The target was an FAD-binding FR-type domain-containing protein from Streptomyces: MTMTPAEAPSPEVQIVQVDATGTALLAVVVRCLATTRLGARFRCSSPDGQAVDLVLAEIRRYPQVPVDEVDPPHGARLVLTGAGADDLHFKPGDVLRGTNPTP

The starting binder was an antibody Fv, numbered sequentially along each chain: VH: QVQLQQSGPRLVRPSQTLSLTCAISGDSVSNDDDVWSWIRQSPSRGLEWLGRTFYMKRWINDYAVSVKSRITVNPDTSRNQFTLQLNSVTPEDTALYYCARADTRISVWGEVYDYWGQGTLVTVSS VL: QSALTQPASVSGSPGQSITISCTGTSSDVEKLYGVSWYQQHPDKAPKVLLYEVSKRASGVSSRFSGSKSGNTASLTISGLQAEDQADYHCSSDTRSSPVVFGGGTKLTVL

Modelled complex:
């Protein structure tokens, strides 16, 4: 199946390592599975029904190189902020799926 | 263990299509931990990355800007191999061609080529 | 593709240490965190020695070490041996390419 340029997949990353979990902050090293842009939103409900709403605030290719997006198969360090950052107990192998911001 | 075995013609005439095959054993071309690349080497240009194919949710191909108008890299899951086609060749495409694997579990920060094919010297000449 | 610059050749005597440099020439490679090093003997495919600046690939002797400072990465070979005579290539990613290679350095053991 061939994807057109106008219909890119939703952002998707797989956690390789959890660097930090705080009250409203999640920092992870990921493997990119589909193009993921700064400002992407990751929303879900926890098993207990609590709202999880995280915004991708920072992408770094290396500890010091900020970028606006990451494409497969590249790794990146992501900082996500928002409600539920520490509620889902993310672990290596977990996949985050979301929505990229509109241009 | 992983082995990459190359095959293809060693002499190609100018304006024709160069076609090479890289057969994989000990791994799957569709393994979503791995990226499969073609790299060539010539005295004037050294090592030069040409393109890659890999599976992550879908098949993805990326090509070097210098050749992207002429190159195709395709996986073949039924034969567990991937191919290089380079159209409209000139003598400047004469080089030693390698296929190589990068395992993203070794490093997510860059492509680390841990297995290479044996190399195929392709001469483009009349 | 002059993003990475290496000296064309270096030489050393058995038992000595030598260093091969790899200098980034654009902002995309300025920090060189993803530098890898490959050894290539005549008529052989390249073999990865180091990745992520200083991490050794499986089975690689501790005589090979890597470092970086600013926009220059270095491969150091200590206790130089005859079999170390080979070409050495550095590599890094860039903003537009998953990998670029330096021009290569021919090491001669005298």
């Amino acid at each position: 199946m061939t994807m057109t340029p106008a219909e890119a997949p939703s952002p998707e990353v797989q956690i390789v390592q959890v660097d930090a979990t705080g009250t409203a902050l999640l920092a992870v090293v990921v493997r990119c599975l589909a193009t993921t842009r700064l400002g992407a939103r990751f929303r879900c409900s926890s098993p207990d029904g609590q709202a999880v709403d995280l915004v991708l605030a920072e992408i770094r290719r290396y500890p010091q190189v900020p970028v606006d997006e990451v494409d497969p198969p590249h790794g990146a360090r992501l900082v996500l902020t928002g409600a539920g950052a520490d509620d889902l107990h993310f672990k290596p192998g977990d996949v985050l799926r979301g929505t990229n911001p509109t241009p | 263990q992983v082995q990459l075995q190359q095959s293809g013609p060693r002499l190609v005439r100018p304006s024709q299509t160069l076609s090479l095959t890289c057969a994989i054993s000990g791994d799957s071309v569709s393994n979503d931990d791995d990226v499969w690349s073609w790299i060539r080497q010539s005295p004037s240009r050294g090592l030069e990355w040409l393109g890659r194919t890999f599976y992550m949710k879908r098949w993805i191909n990326d090509y070097a800007v210098s050749v992207k108008s002429r190159i195709t890299v395709n996986p073949d899951t039924s034969r567990n191999q991937f191919t290089l086609q380079l159209n409209s060749v000139t003598p400047e495409d004469t080089a030693l061609y390698y296929c190589a694997r990068a395992d993203t579990r070794i490093s997510v920060w860059g492509e680390v080529y841990d297995y290479w094919g044996q190399g195929t010297l392709v001469t483009v000449s009349s | 593709q002059s993003a990475l610059t290496q000296p064309a050749s270096v030489s050393g005597s058995p038992g000595q240490s030598i260093t091969i440099s790899c200098t980034g020439t654009s902002s995309d490679v300025e920090k060189l965190y993803g530098v890898s090093w490959y050894q290539q003997h005549p008529d052989k495919a390249p073999k990865v020695l180091l990745y992520e600046v200083s991490k050794r690939a499986s089975g690689v002797s501790s005589r090979f070490s890597g470092s970086k400072s600013g926009n220059t990465a270095s491969l150091t070979i200590s206790g130089l041996q005859a079999e170390d005579q080979a070409d050495y290539h550095c590599s890094s990613d860039t903003r537009s390419s998953p990998v670029v290679f330096g021009g290569g350095t021919k090491l001669t053991v005298l």

Nothing here was measured; every structure and outcome is a computed prediction.

Trial 1 made the replacements VH M56E/W109F, and the modelled interface neither improved nor deteriorated. VH M56 had rested against target R31, L33 and P73, and VH W109 against target V29, R61, Y62, G75 and A76. The antibody now took a different pose, with the glutamate forming a salt bridge to target R61 and a hydrogen bond to H74, and the phenylalanine meeting target V16, Q17 and V29. The starting design remained the incumbent, the best so far.

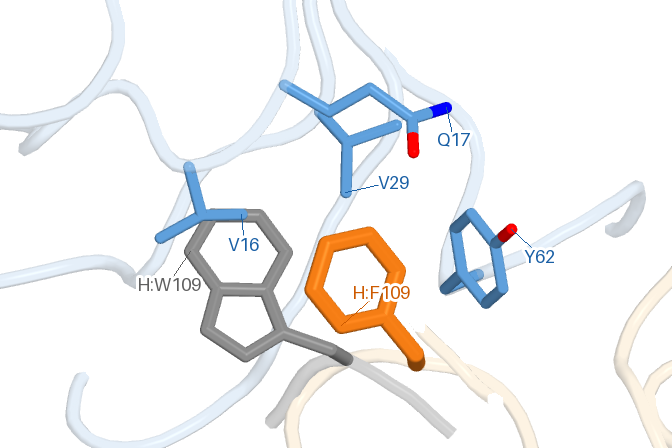
VH W109F near target V16, Q17, V29 and Y62, with the old binder laid onto the new pose, the old side chain gray, the new one orange and target residues blue. In every panel, a dashed line is a polar contact in that particular model; some don't hold up in repeat predictions, and the text doesn't count them.

Trial 2, VH R52H/R58W, was predicted to impair binding and was dropped. VH R52 had leaned on target P73, which the shorter histidine only grazed, while the tryptophan simply inherited the contact with target P9. Elsewhere, VH K57 left target L33, and VL Y33 lost its hydrogen bond to target Q64.

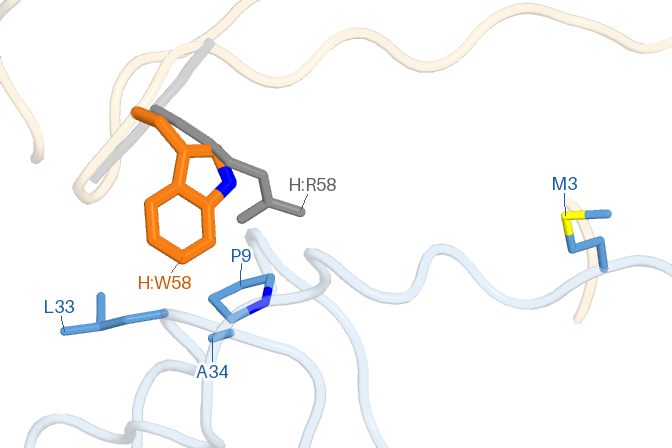
VH R58W beside target M3, P9, L33 and A34.

Trial 3 combined VH R58G/V108T with VL D93L and was computed to be strongly unfavorable. In the incumbent, VH R58 touched target P9, VH V108 paired its backbone with target G75, and VL D93 made a salt bridge to target R61 and a hydrogen bond to Y62. The discarded variant could not be placed reliably, so there were no new contacts to explain the result.

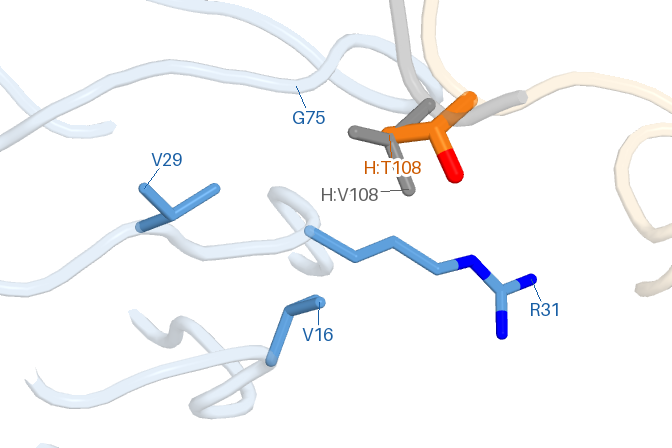
VH V108T with target V16, V29, R31 and G75.

In trial 4, VH R52L with VL G34Y was predicted to be very harmful. Again no trustworthy pose emerged. Leucine may have supported target P73 less well than arginine, or tyrosine may have been too bulky where glycine had just brushed target Y62, but both are guesses. The incumbent stood.

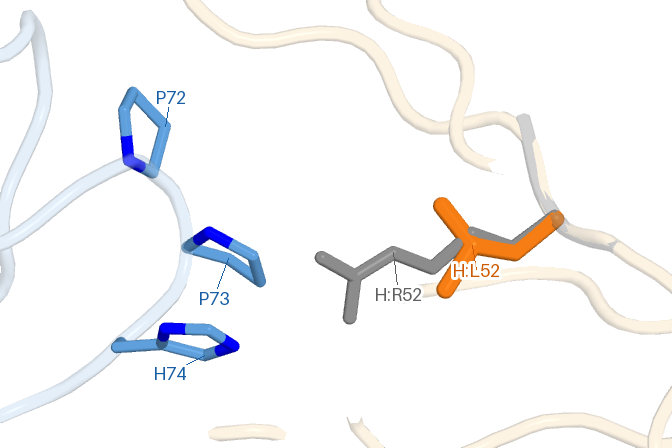
VH R52L laid onto the earlier design's pose, near target P72, P73 and H74.

With VH V35F/R105D in trial 5, the modelled interface deteriorated. The phenylalanine kept the valine's contact with target P73, and the aspartate turned a marginal encounter with target R31 into a salt bridge. However, VH F54, M56 and K57 lost contact with target P72, P73 and L33, respectively. The new charge pair apparently could not pay for that disturbance, and neither replacement was kept.

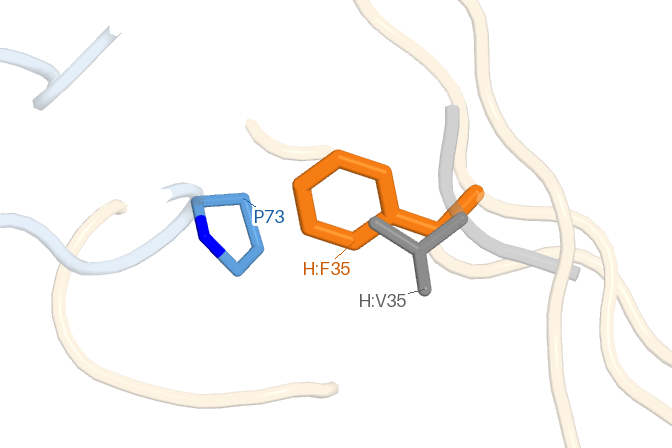
VH V35F next to target P73.

Trial 6, VH V108L with VL P98L, was predicted to improve binding. VH L108 preserved the valine's packing and backbone hydrogen bond with target G75 and also reached target R31, whose long aliphatic stem can suit a leucine. VL L98 found no stable partner where proline had skimmed target H74. VH K57 slipped off target L33, and VL Y33 off target Q64. Neither replacement was tested alone, and both entered the new incumbent.

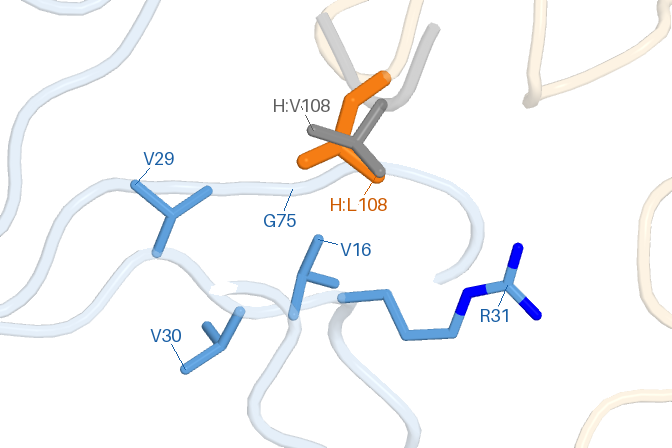
VH V108L among target V16, V29, V30, R31 and G75.

Trial 7 introduced VL G34K/S97Y, which was predicted to be harmless but no help. The lysine settled against target Y62, which glycine had scarcely reached. The tyrosine exchanged the serine's hydrogen bond to target D71 for one to the backbone of target E69, and lay against target R61, V70, D71 and H74. VH M56, K57 and R58 gained contacts, while VH V35 lost target P73. Broader contact did not displace the incumbent.

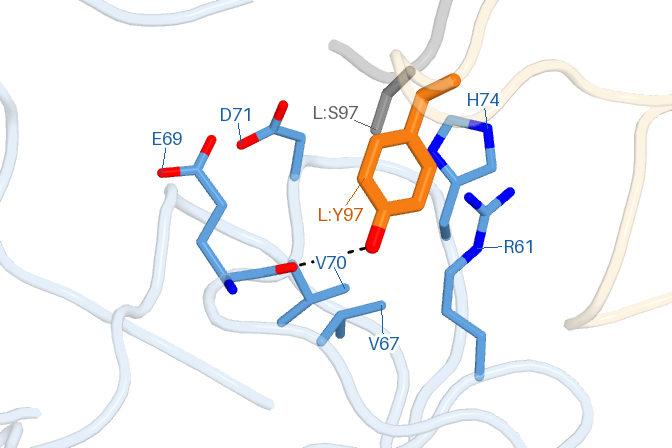
VL S97Y with target R61, V67, E69, V70, D71 and H74.

Trial 8 paired VH E111D with VL S97R and was computed to be favorable. The glutamate had only hovered near target P73 and H74, whereas the shorter aspartate formed hydrogen bonds with H74. The arginine replaced the serine's hydrogen bond with salt bridges to target E69 and D71, a natural match for this acidic stretch. Together these gains seemed to outweigh the losses, including the salt bridge from VL D93 to target R61. Both replacements were carried forward.

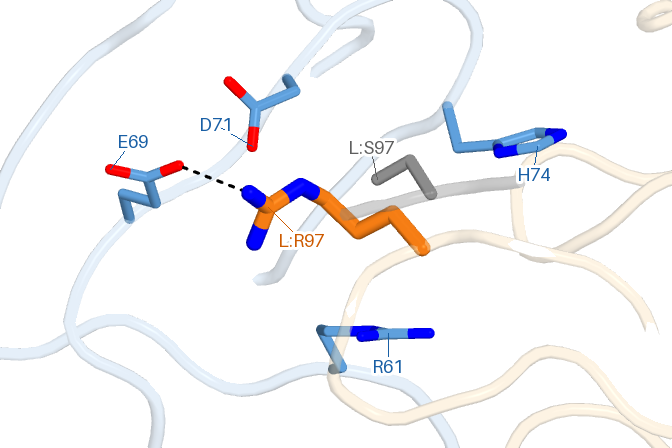
VL S97R near target R61, E69, D71 and H74.

For trial 9, VH F54M with VL K31N, the prediction was impaired binding. The ring of VH F54 had covered target P72 and P73, the kind of pairing that aromatics readily make with prolines, but methionine held only P73. The asparagine also largely gave up the lysine's contact with target V65. Contacts elsewhere shifted both ways, and the incumbent stayed.

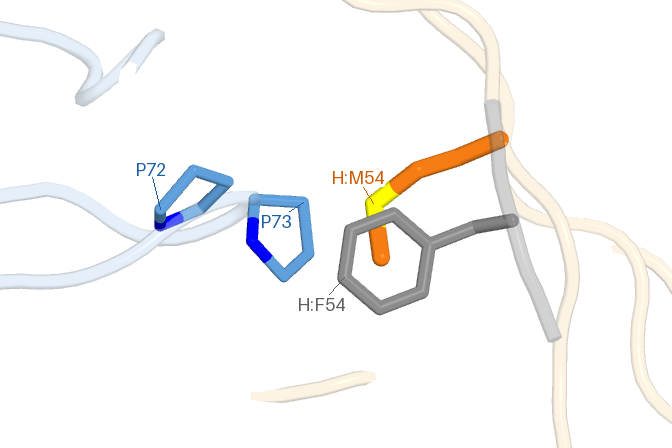
VH F54M beside target P72 and P73.

The replacements of trial 10, VH F54E/N61V, made the modelled interface deteriorate sharply and were rejected. Glutamate, like methionine, kept target P73 and lost P72, and VL K31 parted from target V65. VH position 61 had no lasting target contact before or after. A charge against a proline ring might explain the larger penalty, although the valine could have disturbed the antibody itself.

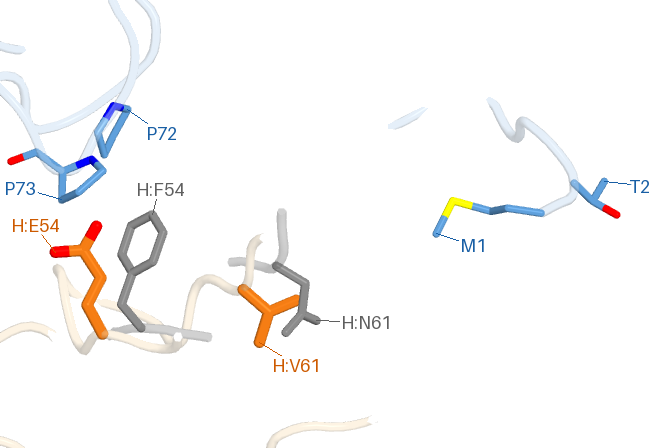
VH F54E/N61V with target M1, T2, P72 and P73.

Trial 11, VH R52K with VL R97Y, was predicted to be harmful. VH R52 by then only skirted target P73 and H74, and lysine retained just the faint H74 contact. The tyrosine met target R61 and H74 and hydrogen-bonded to the E69 backbone, but the salt bridges to target E69 and D71 were gone. As in trial 7, tyrosine seemed to offer less than a positive charge there. The incumbent was retained.

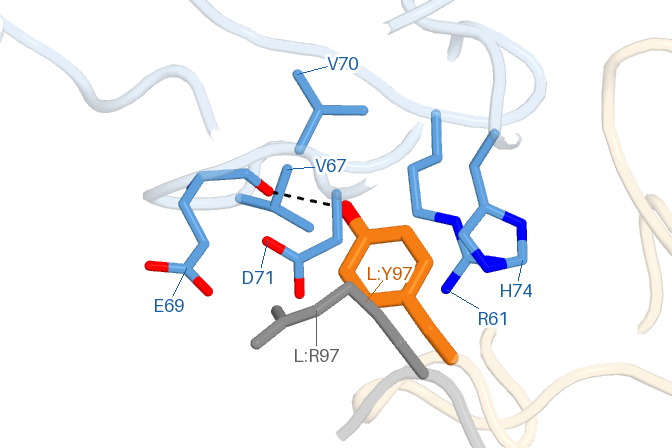
VL R97Y among target R61, V67, E69, V70, D71 and H74.

Trial 12 brought VH D32Y/V35I/F54I, computed to be unfavorable and set aside. The tyrosine lost the backbone hydrogen bond that had linked VH D32 to target R31. Both isoleucines touched target P73, as their predecessors had, but VH position 54 again lost target P72, suggesting that hydrophobicity alone could not substitute for the ring. VL R97 also lost its salt bridge to target E69.

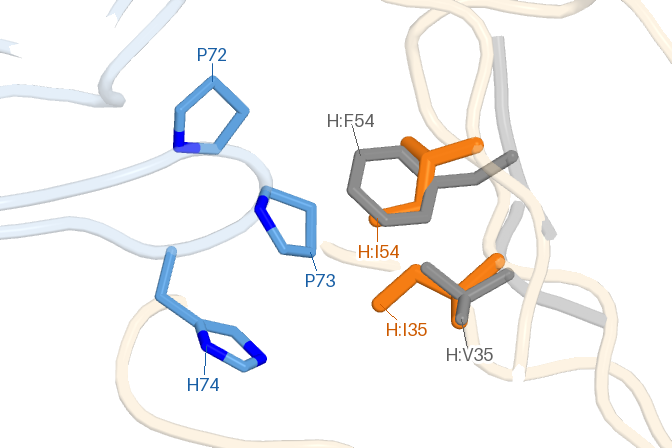
VH V35I/F54I near target P72, P73 and H74.

In trial 13, VH R52H/W109V was predicted to impair binding severely. The tryptophan had spanned target V29, Y62, G75 and A76, while the much smaller valine managed only Y62 and a backbone hydrogen bond to target R61. The histidine lost even the arginine's faint contacts, and the links from VH D111 to target H74 and VL R97 to target E69 suffered. Losing the broad indole was a plausible cause, though not an isolated one. The incumbent held.

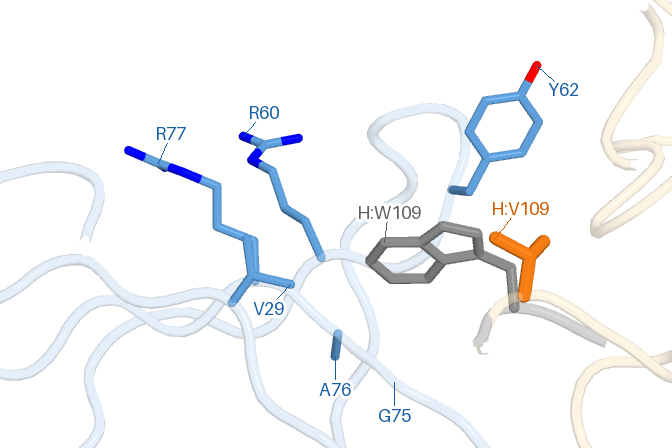
VH W109V with target V29, R60, Y62, G75, A76 and R77.

When trial 14 joined VH L108Y to VL R97S, the modelled interface deteriorated. The tyrosine kept the contact with target V16 and the backbone hydrogen bond to G75, but lacked the leucine's fit against target R31 and G75. The restored serine offered a hydrogen bond to target R61 in place of the salt bridges to E69 and D71. Either loss could have mattered, and neither replacement was adopted.

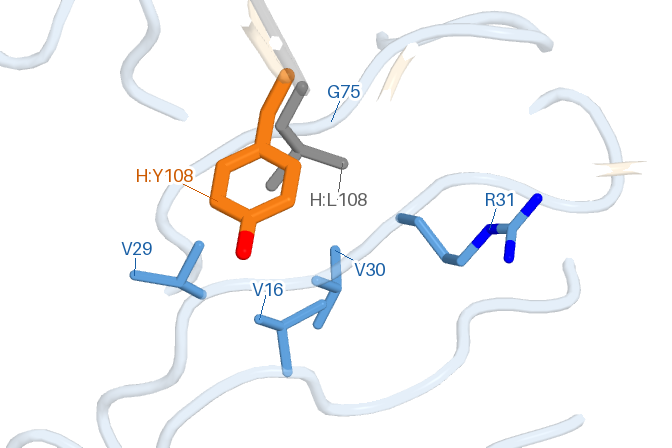
VH L108Y beside target V16, V29, V30, R31 and G75.

Trial 15, VH T104I/G110H with VL D93S, was predicted to be helpful and became the incumbent. The threonine had sat against target P73, whereas the isoleucine lay against target R31, perhaps adding nonpolar cover. The histidine only brushed target H74, as glycine had, and the serine replaced an aspartate already marginal near target R61. VL E52 took over from VL V53 against target Y62. These modest shifts did not clearly explain the gain.

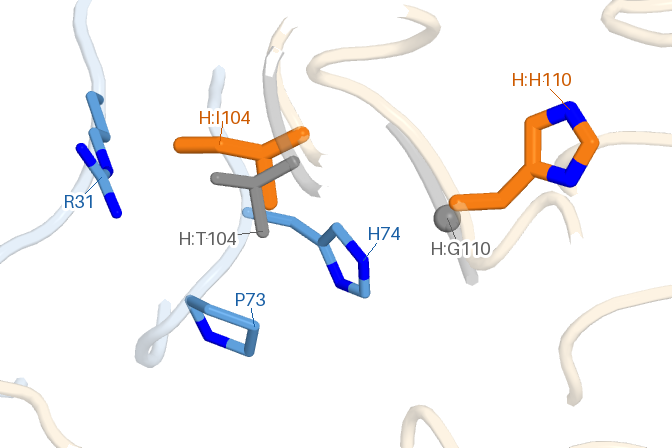
VH T104I/G110H near target R31, P73 and H74.

That design was the best overall, with a confidently modelled interface computed to be far more favorable than the starting one. It carried VH T104I/V108L/G110H/E111D and VL D93S/S97R/P98L: VH: QVQLQQSGPRLVRPSQTLSLTCAISGDSVSNDDDVWSWIRQSPSRGLEWLGRTFYMKRWINDYAVSVKSRITVNPDTSRNQFTLQLNSVTPEDTALYYCARADIRISLWHDVYDYWGQGTLVTVSS VL: QSALTQPASVSGSPGQSITISCTGTSSDVEKLYGVSWYQQHPDKAPKVLLYEVSKRASGVSSRFSGSKSGNTASLTISGLQAEDQADYHCSSSTRSRLVVFGGGTKLTVL

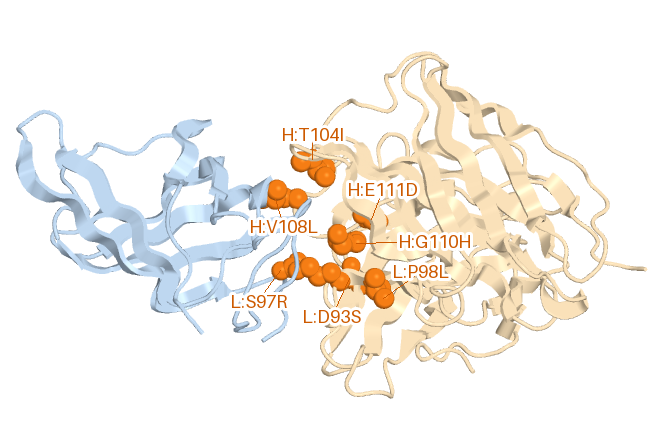
The whole final complex, with the target pale blue, the binder pale orange and the side chains that differ from the start as orange spheres.

So what did this target want? The predictions favored nonpolar cover for its P72 and P73, from an aromatic ring at VH 54 supported by VH V35, M56 and I60. They favored tryptophan at VH 109 across target V29, Y62, G75 and A76, and leucine at VH 108 with its backbone bonded to target G75. Around target R31, the preferred design combined aliphatic side chains at VH 104 and 108 with a salt bridge from VH D33. Its other polar anchors included VL R97 facing target D71, VH D111 facing target H74 and VH K57 facing target E12.

The predictions disfavored variants that removed the ring at VH 54, shrank VH 109 to valine, put aromatics at VH 35 or 108, gave up the charge at VL 97, or replaced VH R52, slight as its contacts became. Because replacements always came in groups, each preference remains an inference. Extra contacts alone were not enough, and the favored designs matched the local chemistry while leaving VH F54 and W109 in place.